# Designing a minibinder against an MmcB family protein

Our target is an MmcB family DNA repair protein.

Target sequence: MTRPEITVKLSAMIEKKINPHNDPRIYWAKEVTFDYSTDHAVRVDYMRFVPVNNSVSGIEKSDCYCYEVKSSVEDFRSGHGLNFIGDYNYLVMPTDVCAAVSLEIPHYVGIYVPEANDLTCIKKAKRRNRTRPVSEILLMMFRSANRDYRKAVKQLEEMKKND

Starting binder: GEEDVTDEDRDLIDQLLAVVDAMAVNPTDELDAEMSSLVVQILRSEAGGEFLIKKLQEMAGKKGVSRAKLRAIYMALDKIHEEKERQRAAQ

In silico complex, binder last:
Amino acid sequence: MTRPEITVKLSAMIEKKINPHNDPRIYWAKEVTFDYSTDHAVRVDYMRFVPVNNSVSGIEKSDCYCYEVKSSVEDFRSGHGLNFIGDYNYLVMPTDVCAAVSLEIPHYVGIYVPEANDLTCIKKAKRRNRTRPVSEILLMMFRSANRDYRKAVKQLEEMKKND
Amino acid sequence: GEEDVTDEDRDLIDQLLAVVDAMAVNPTDELDAEMSSLVVQILRSEAGGEFLIKKLQEMAGKKGVSRAKLRAIYMALDKIHEEKERQRAAQ
């Protein structure tokens, strides 16, 4: 299986893990970008946010989960995407990749590996305070979700023209 | 550095590696407590702790390592980290 094929498979598994029952209280986005206008912009593969409640205090108390796919040892060792900005941060990688880099993973980072058609947690993330304020996290997640919405609408419109 | 590791530390490390293997097969609270106790004893020396980490890395790097074995190894590494934090706080 190629690196792109592994990434697609793991990504599908993350999306199932994030909100398997389509709970509308679970907010998530993919390819969330921070520091967009700078030389050191960073991208998080998946972010998940579940408000404690809809009040300002409830939103500010909510934990942010980040998930990063590493499809190979080379991908991991590049350092790309190893920003871990959330309150809980997870790596998602094939078992053999995890084994190869096992002592290179920060102690607070959790680990998911594939097992059949699901992800198995072999190390739970330890909570640490997020490195970005909740207002920034929510805005960047919204921008990513809005980007994906626009893409879907554009694709649907093109399908209608061809029909 | 293997050269600074005592025979006592080697024996404790061998015991811990056996506990990791046993935990991978059938995790129990007794094995978890034994793992914690061995980590405390091994980390009384810096050389022992460094050698333990090296041995755990070797175990993780073996071809065909199972998910259960990796989970048990990460449990041991987590206990090592927590013991180092406790030692630092006690200074």
């Amino acid at each position: 299986m190629t690196r792109p094929e592994i990434t697609v498979k793991l990504s599908a598994m993350i999306e199932k893990k994030i909100n398997p029952h389509n709970d509308p209280r679970i907010y998530w986005a993919k390819e969330v970008t921070f520091d967009y206008s700078t030389d050191h912009a960073v991208r998080v593969d998946y972010m998940r946010f579940v408000p404690v409640n809809n009040s300002v205090s409830g939103i500010e108390k909510s934990d942010c989960y980040c998930y990063e796919v590493k499809s190979s040892v080379e991908d991991f060792r590049s350092g790309h995407g190893l920003n871990f900005i959330g309150d809980y941060n997870y790596l998602v990688m094939p078992t053999d990749v995890c084994a190869a880099v096992s002592l290179e993973i920060p102690h607070y980072v959790g680990i998911y590996v594939p097992e059949a058609n699901d992800l198995t947690c072999i190390k739970k993330a330890k909570r640490r305070n997020r490195t970005r304020p909740v207002s920034e996290i929510l805005l960047m997640m919204f921008r990513s979700a809005n980007r994906d919405y626009r893409k879907a609408v554009k694709q649907l419109e093109e399908m209608k023209k061809n029909d | 550095g293997e050269e600074d590791v005592t025979d006592e530390d080697r024996d404790l490390i061998d015991q811990l590696l056996a506990v990791v293997d046993a935990m991978a097969v059938n995790p129990t609270d007794e094995l978890d407590a034994e793992m914690s106790s061995l980590v405390v004893q091994i980390l009384r020396s810096e050389a022992g702790g460094e050698f333990l980490i090296k041995k755990l890395q070797e175990m993780a790097g073996k071809k065909g390592v199972s998910r259960a074995k990796l989970r048990a190894i990460y449990m041991a590494l987590d206990k090592i980290h927590e013991e180092k934090e406790r030692q630092r706080a006690a200074q």

Every structure and every effect we discuss comes from comparing computed predictions, and none is measured.

## Along the binder's fourth helix

Here we examine L70M+D78E. Predicted binding to the target is diminished. In the starting binder, Leu70 rests against the target's Ala99 and Ile122, while Asp78, two turns along the same helix, forms a salt bridge with the target's Lys126. Both substitutions look conservative, yet the mutant has no reliable placement on the target. Side-chain length may matter, though we cannot say at which position. The starting design remains the best design so far.

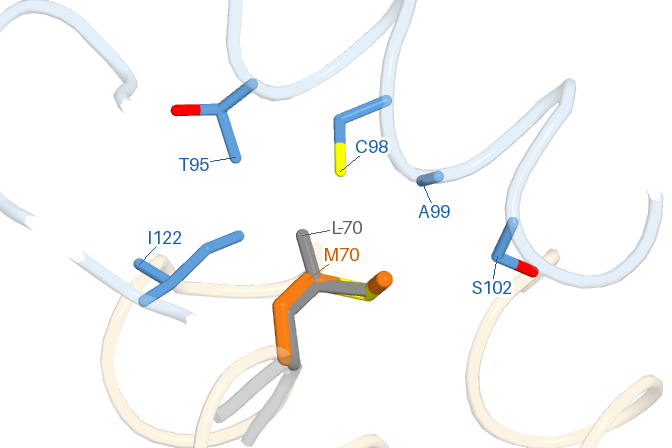
L70M, with the old side chain in gray, the new one in orange, and target residues including Ala99 and Ile122 in blue. Dashes in these pictures mark polar contacts in a single prediction; some don't hold up in repeat predictions, and the text doesn't count them.

With L70A installed, we expect a far inferior binder. Alanine keeps only a methyl group where leucine reaches out to the target's Ala99 and Ile122. The mutant's bound arrangement is uncertain, but a reasonable inference is that this nonpolar patch needs a larger side chain to cover it.

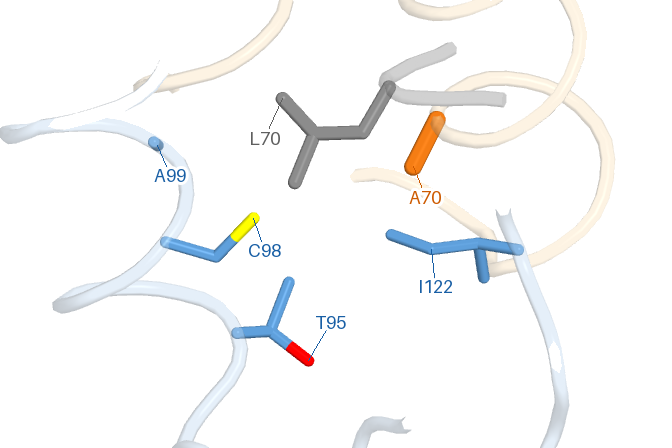
L70A beside the target's Thr95, Cys98, Ala99 and Ile122.

The predicted consequence of L70P+Y74K is greatly weakened binding. The binder's Tyr74 normally lies among the target's Cys98, Ser102, Ile111, Ile122 and Lys123, and hydrogen-bonds to the backbone of that serine. Lysine would bring a charge into this largely nonpolar site, and proline may distort the binder's helix. Either could explain why no dependable complex emerges.

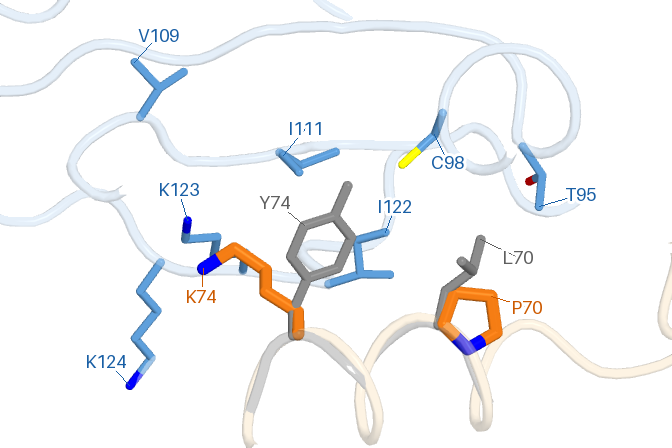
L70P+Y74K laid onto the earlier design's pose, near target residues including Cys98, Ile111 and Ile122.

With D78I, the modelled complex seems much more loosely bound. We cannot locate the new side chain with confidence, but isoleucine has no charge to offer the target's Lys126. Losing that salt bridge is a likely cause.

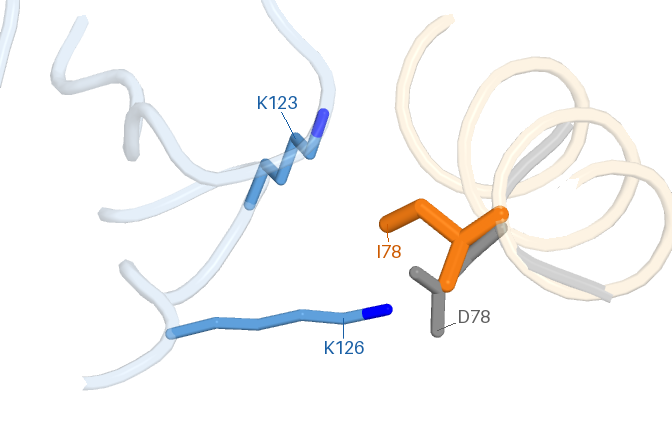
D78I overlaid on the earlier design's pose, with the target's Lys123 and Lys126.

Relative to the best design so far, L70W+Y74W makes the predicted interaction much weaker. The original binder residues sit a turn apart and both touch the target's Ile122. Two tryptophans may simply overcrowd that space, although we have no trustworthy structure in which to check.

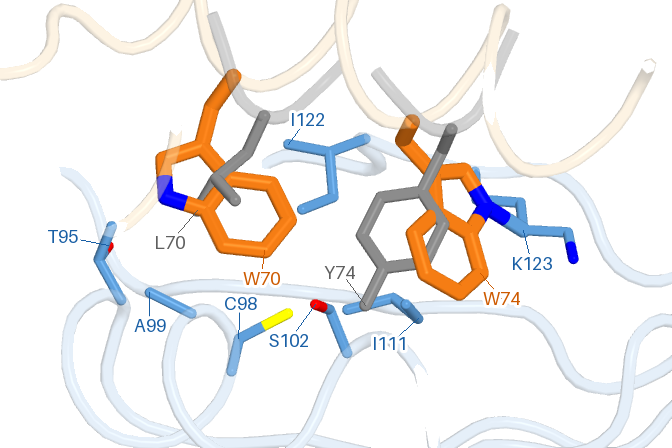
L70W+Y74W among target residues including Cys98, Ala99, Ser102 and Ile122.

Given R67M+R71I, the mutant is expected to fall short of the best design so far. The binder's Arg67 lies along the target's Thr95, Val113 and Glu115 and hydrogen-bonds to the backbone of Pro114. Its neighbour on the helix, Arg71, bonds to the backbone of the target's Cys121 and leans on Ile122. Neither new side chain can make such hydrogen bonds, which may be why the docking becomes uncertain.

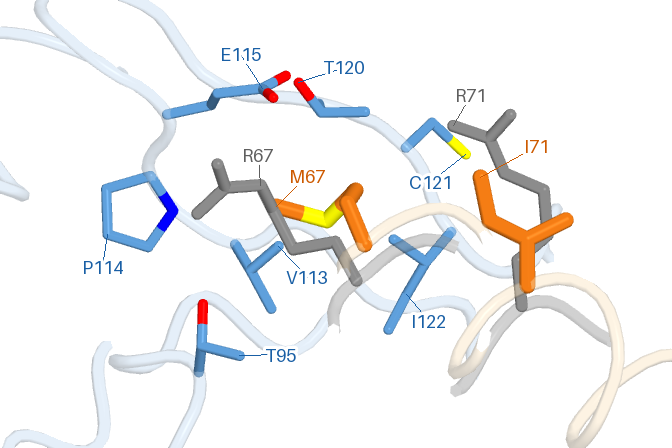
R67M+R71I with target residues including Val113, Pro114, Cys121 and Ile122.

Here we look at E82K. It diminishes predicted binding. The binder's Glu82 shares the target's Lys126 with Asp78, so this substitution replaces a salt bridge partner with a like charge. Repulsion is a plausible explanation, though the mutant's own contacts are unresolved.

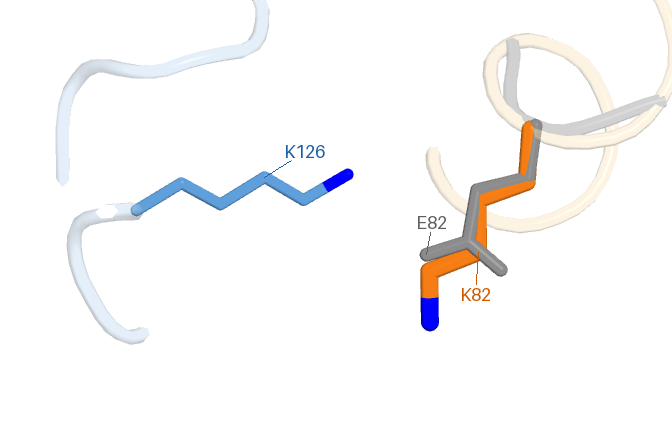
E82K superimposed on the earlier design's pose, next to the target's Lys126.

With R71F installed, the binder is predicted to prove far inferior. Phenylalanine cannot reproduce arginine's hydrogen bond to the backbone of the target's Cys121, and its rigid ring may fit poorly against that strand. With no settled binding geometry, this remains an inference.

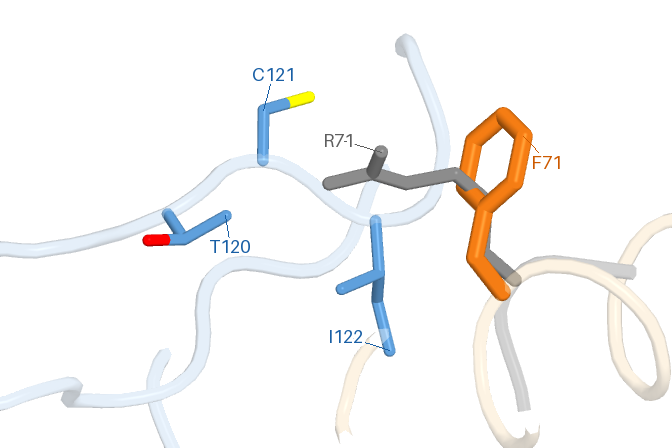
R71F beside the target's Thr120, Cys121 and Ile122.

The computed consequence of D78P is sharply weakened binding. Proline removes the charge that pairs with the target's Lys126, and it also lacks the backbone hydrogen that a helix relies on. The binder cannot be placed reliably. Since isoleucine also fares badly here, we need not invoke helix damage to explain the loss.

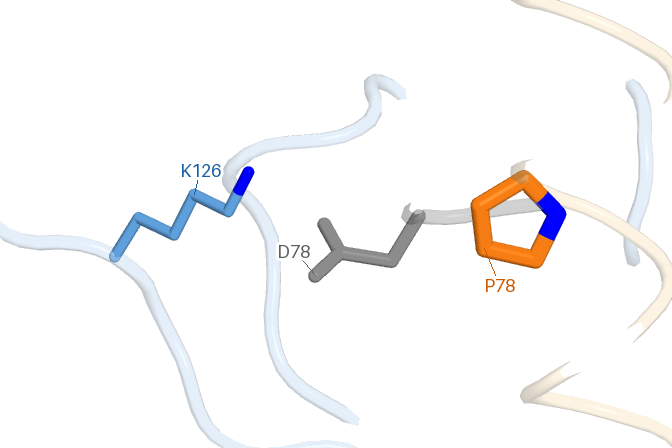
D78P with the target's Lys126.

With R71Q, the modelled complex seems about as tightly bound as before. The binder's Gln71 still touches the target's Ile122 but gives up the bond to Cys121. Meanwhile, the binder's Arg67 loses its bond to the target's Pro114 backbone and picks up contacts with Thr120 and Ile122. So the Cys121 bond appears dispensable, and phenylalanine's problem is more likely its shape or lack of polarity. With no clear gain, we keep Arg71.

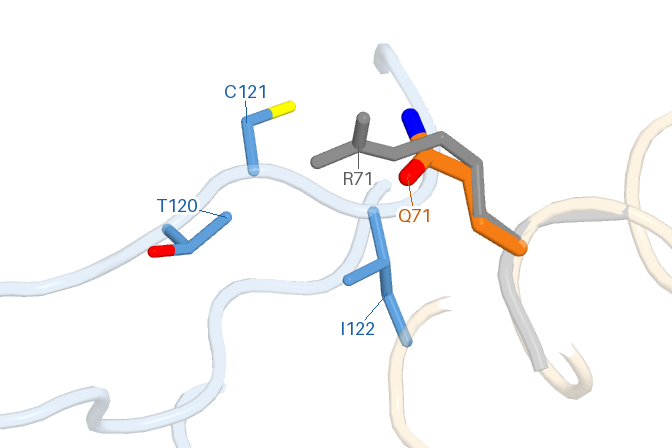
R71Q alongside the target's Thr120, Cys121 and Ile122.

Compared with the best design so far, R71Y+L77F makes the computed interaction far weaker. The binder's Leu77 normally meets the target's Leu103, while position 71 faces the target's Cys121 and Ile122. Neither new ring has a well-defined place in the complex. The result echoes R71F, so the ring at 71 could be enough to explain it, and we cannot judge L77F separately.

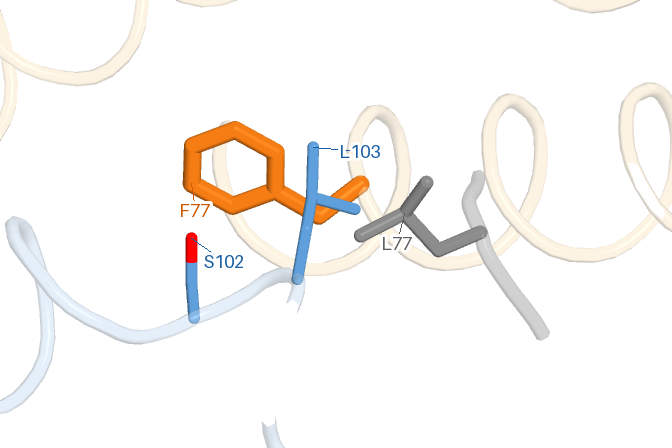
L77F near the target's Ser102 and Leu103.

Given Y74S+E82S, we expect the mutant to fall far short of the best design so far. Serine is too small to fill the tyrosine's site around the target's Ile111 and Ile122, and it cannot form a salt bridge with the target's Lys126. No convincing bound structure appears, and both losses may contribute.

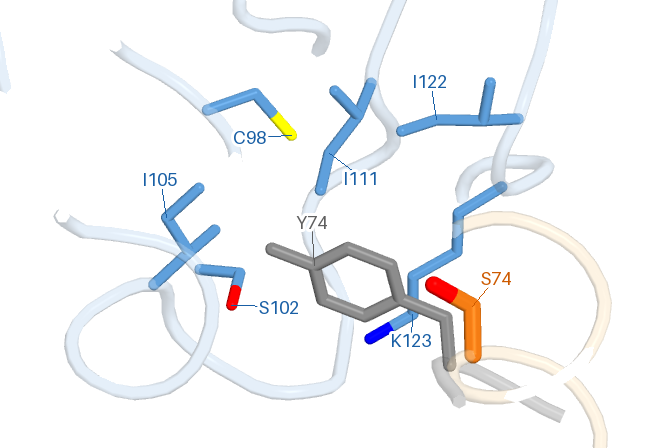
Y74S with target residues including Cys98, Ser102, Ile111 and Ile122.

Here we examine R67M+D78V. Predicted binding is greatly diminished. These substitutions remove the groups that bond to the target's Pro114 backbone and Lys126, and the new contacts are unclear. R67M also appears in the milder loss with R71I, and valine resembles the isoleucine already tried at 78, so I suspect position 78, though this pair cannot prove it. We are still working from the starting design.

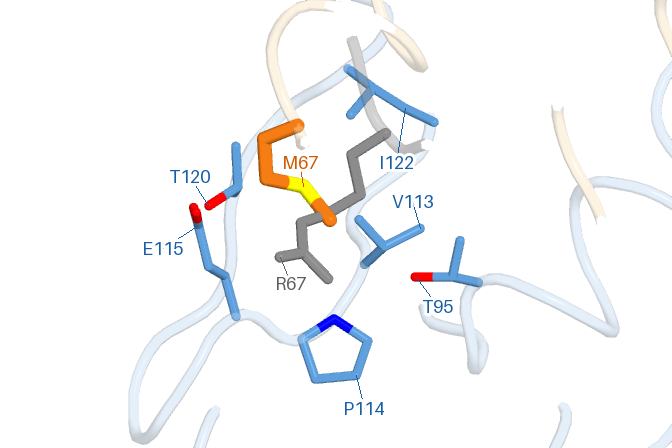
R67M near target residues including Thr95, Val113, Pro114 and Glu115.

## The third helix and the site around the target's Ser102

With I53L installed, we expect a far superior binder. Position 53 lies in the binder's third helix and only grazes the target's Leu103, whether it is isoleucine or leucine. The contacts change elsewhere. The binder's Tyr74 gains a hydrogen bond to the target's Cys98 backbone and a contact with Ile105, while losing touch with Lys123. The binder's Leu77 now reaches the target's Ser102.

Leucine branches farther from the backbone than isoleucine and generally suits a helix better, so it may let the neighbouring fourth helix settle more favorably. We carry I53L forward.

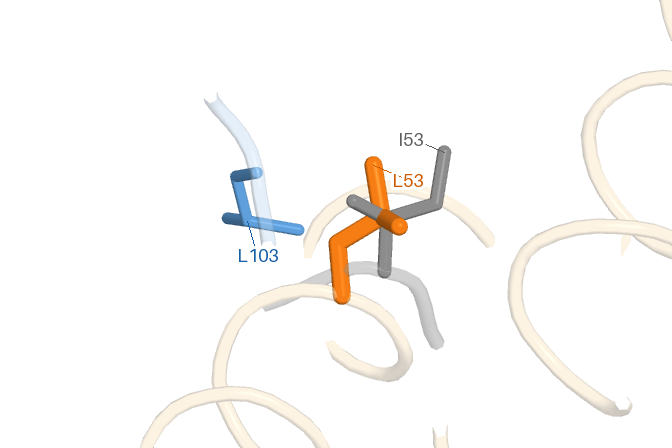
I53L with the target's Leu103.

The predicted consequence of Y74F, added to that design, is strengthened binding. Removing the hydroxyl costs the hydrogen bond to the target's Cys98, but the ring stays against the target's Cys98, Ser102, Ile111 and Ile122. Its contact with the target's Ile105 disappears, as do those of binder Leu70 with target Ile122 and binder Leu77 with target Ser102.

These losses do not explain an improvement. Perhaps burying the hydroxyl costs more than its hydrogen bond repays, and the ring is what this site needs. The best design so far now carries I53L+Y74F.

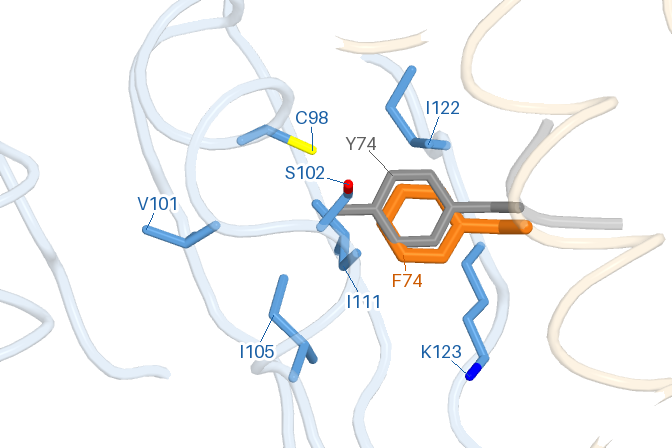
Y74F among target residues including Cys98, Ser102, Ile105, Ile111 and Ile122.

## The second helix and the loop before the fourth

With L43Y+G64P, the modelled complex seems more tightly bound. Neither position 43, in the binder's second helix, nor position 64, in a loop, keeps a consistent contact with the target before or after. However, the binder's Val65 now settles against the target's Thr95 and Ala99. Replacing flexible glycine with proline may hold the loop in a useful shape, but the substitutions come together and we cannot credit either alone. We keep both.

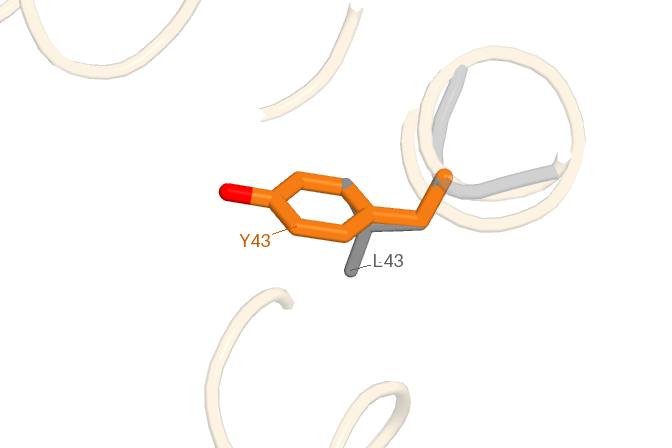
L43Y, with no target residue close enough to be drawn.

## The whole interface

The best design overall carries L43Y+I53L+G64P+Y74F. It is predicted to bind far better than the starting design, and its interface is modelled with confidence.

Final binder: GEEDVTDEDRDLIDQLLAVVDAMAVNPTDELDAEMSSLVVQIYRSEAGGEFLLKKLQEMAGKKPVSRAKLRAIFMALDKIHEEKERQRAAQ

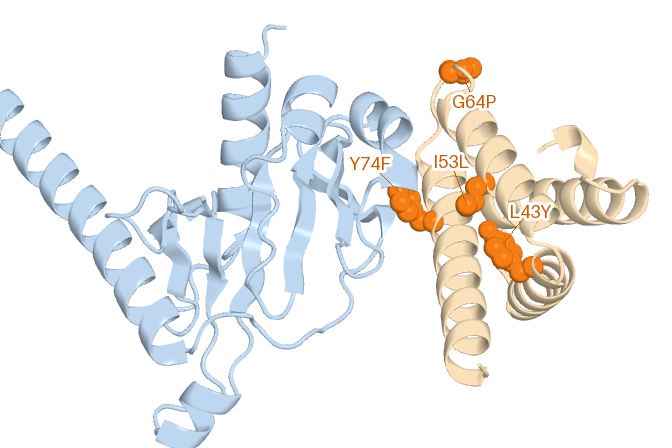
The final complex, with the target in pale blue, the binder in pale orange, and the side chains changed by L43Y+I53L+G64P+Y74F as orange spheres.

So what does this target want? The predictions favor a helix with a nonpolar centre. Phenylalanine at binder position 74 fills the site lined by the target's Cys98, Ser102, Ile111, Ile122 and Lys123. Leucine at 70 covers the target's Cys98 and Ala99, and leucine at 77 meets its Leu103.

Around that centre, the favored design keeps polar partners. The binder's Asp78 pairs with the target's Lys123 and Lys126, and its Arg67 bonds to the target's Pro114 backbone and Glu115. Position 71 suits a flexible polar side chain, either arginine or glutamine. The binder's His81 hydrogen-bonds to the target's His107, and its Gln57 touches the target's Leu103, although neither is tested by substitution.

The predictions also reward supporting positions in the binder: leucine at 53, which ends up against the target's Leu103, and Tyr43 together with Pro64, which bring Val65 into contact. They disfavor alanine at 70, an aromatic ring at 71 and nonpolar residues at 78. Lysine at 82 is also disfavored, even though Glu82 has no steady contact in the final complex. On the less direct evidence of paired substitutions, they also argue against proline or tryptophan at 70, and against a small, charged or oversized side chain at 74.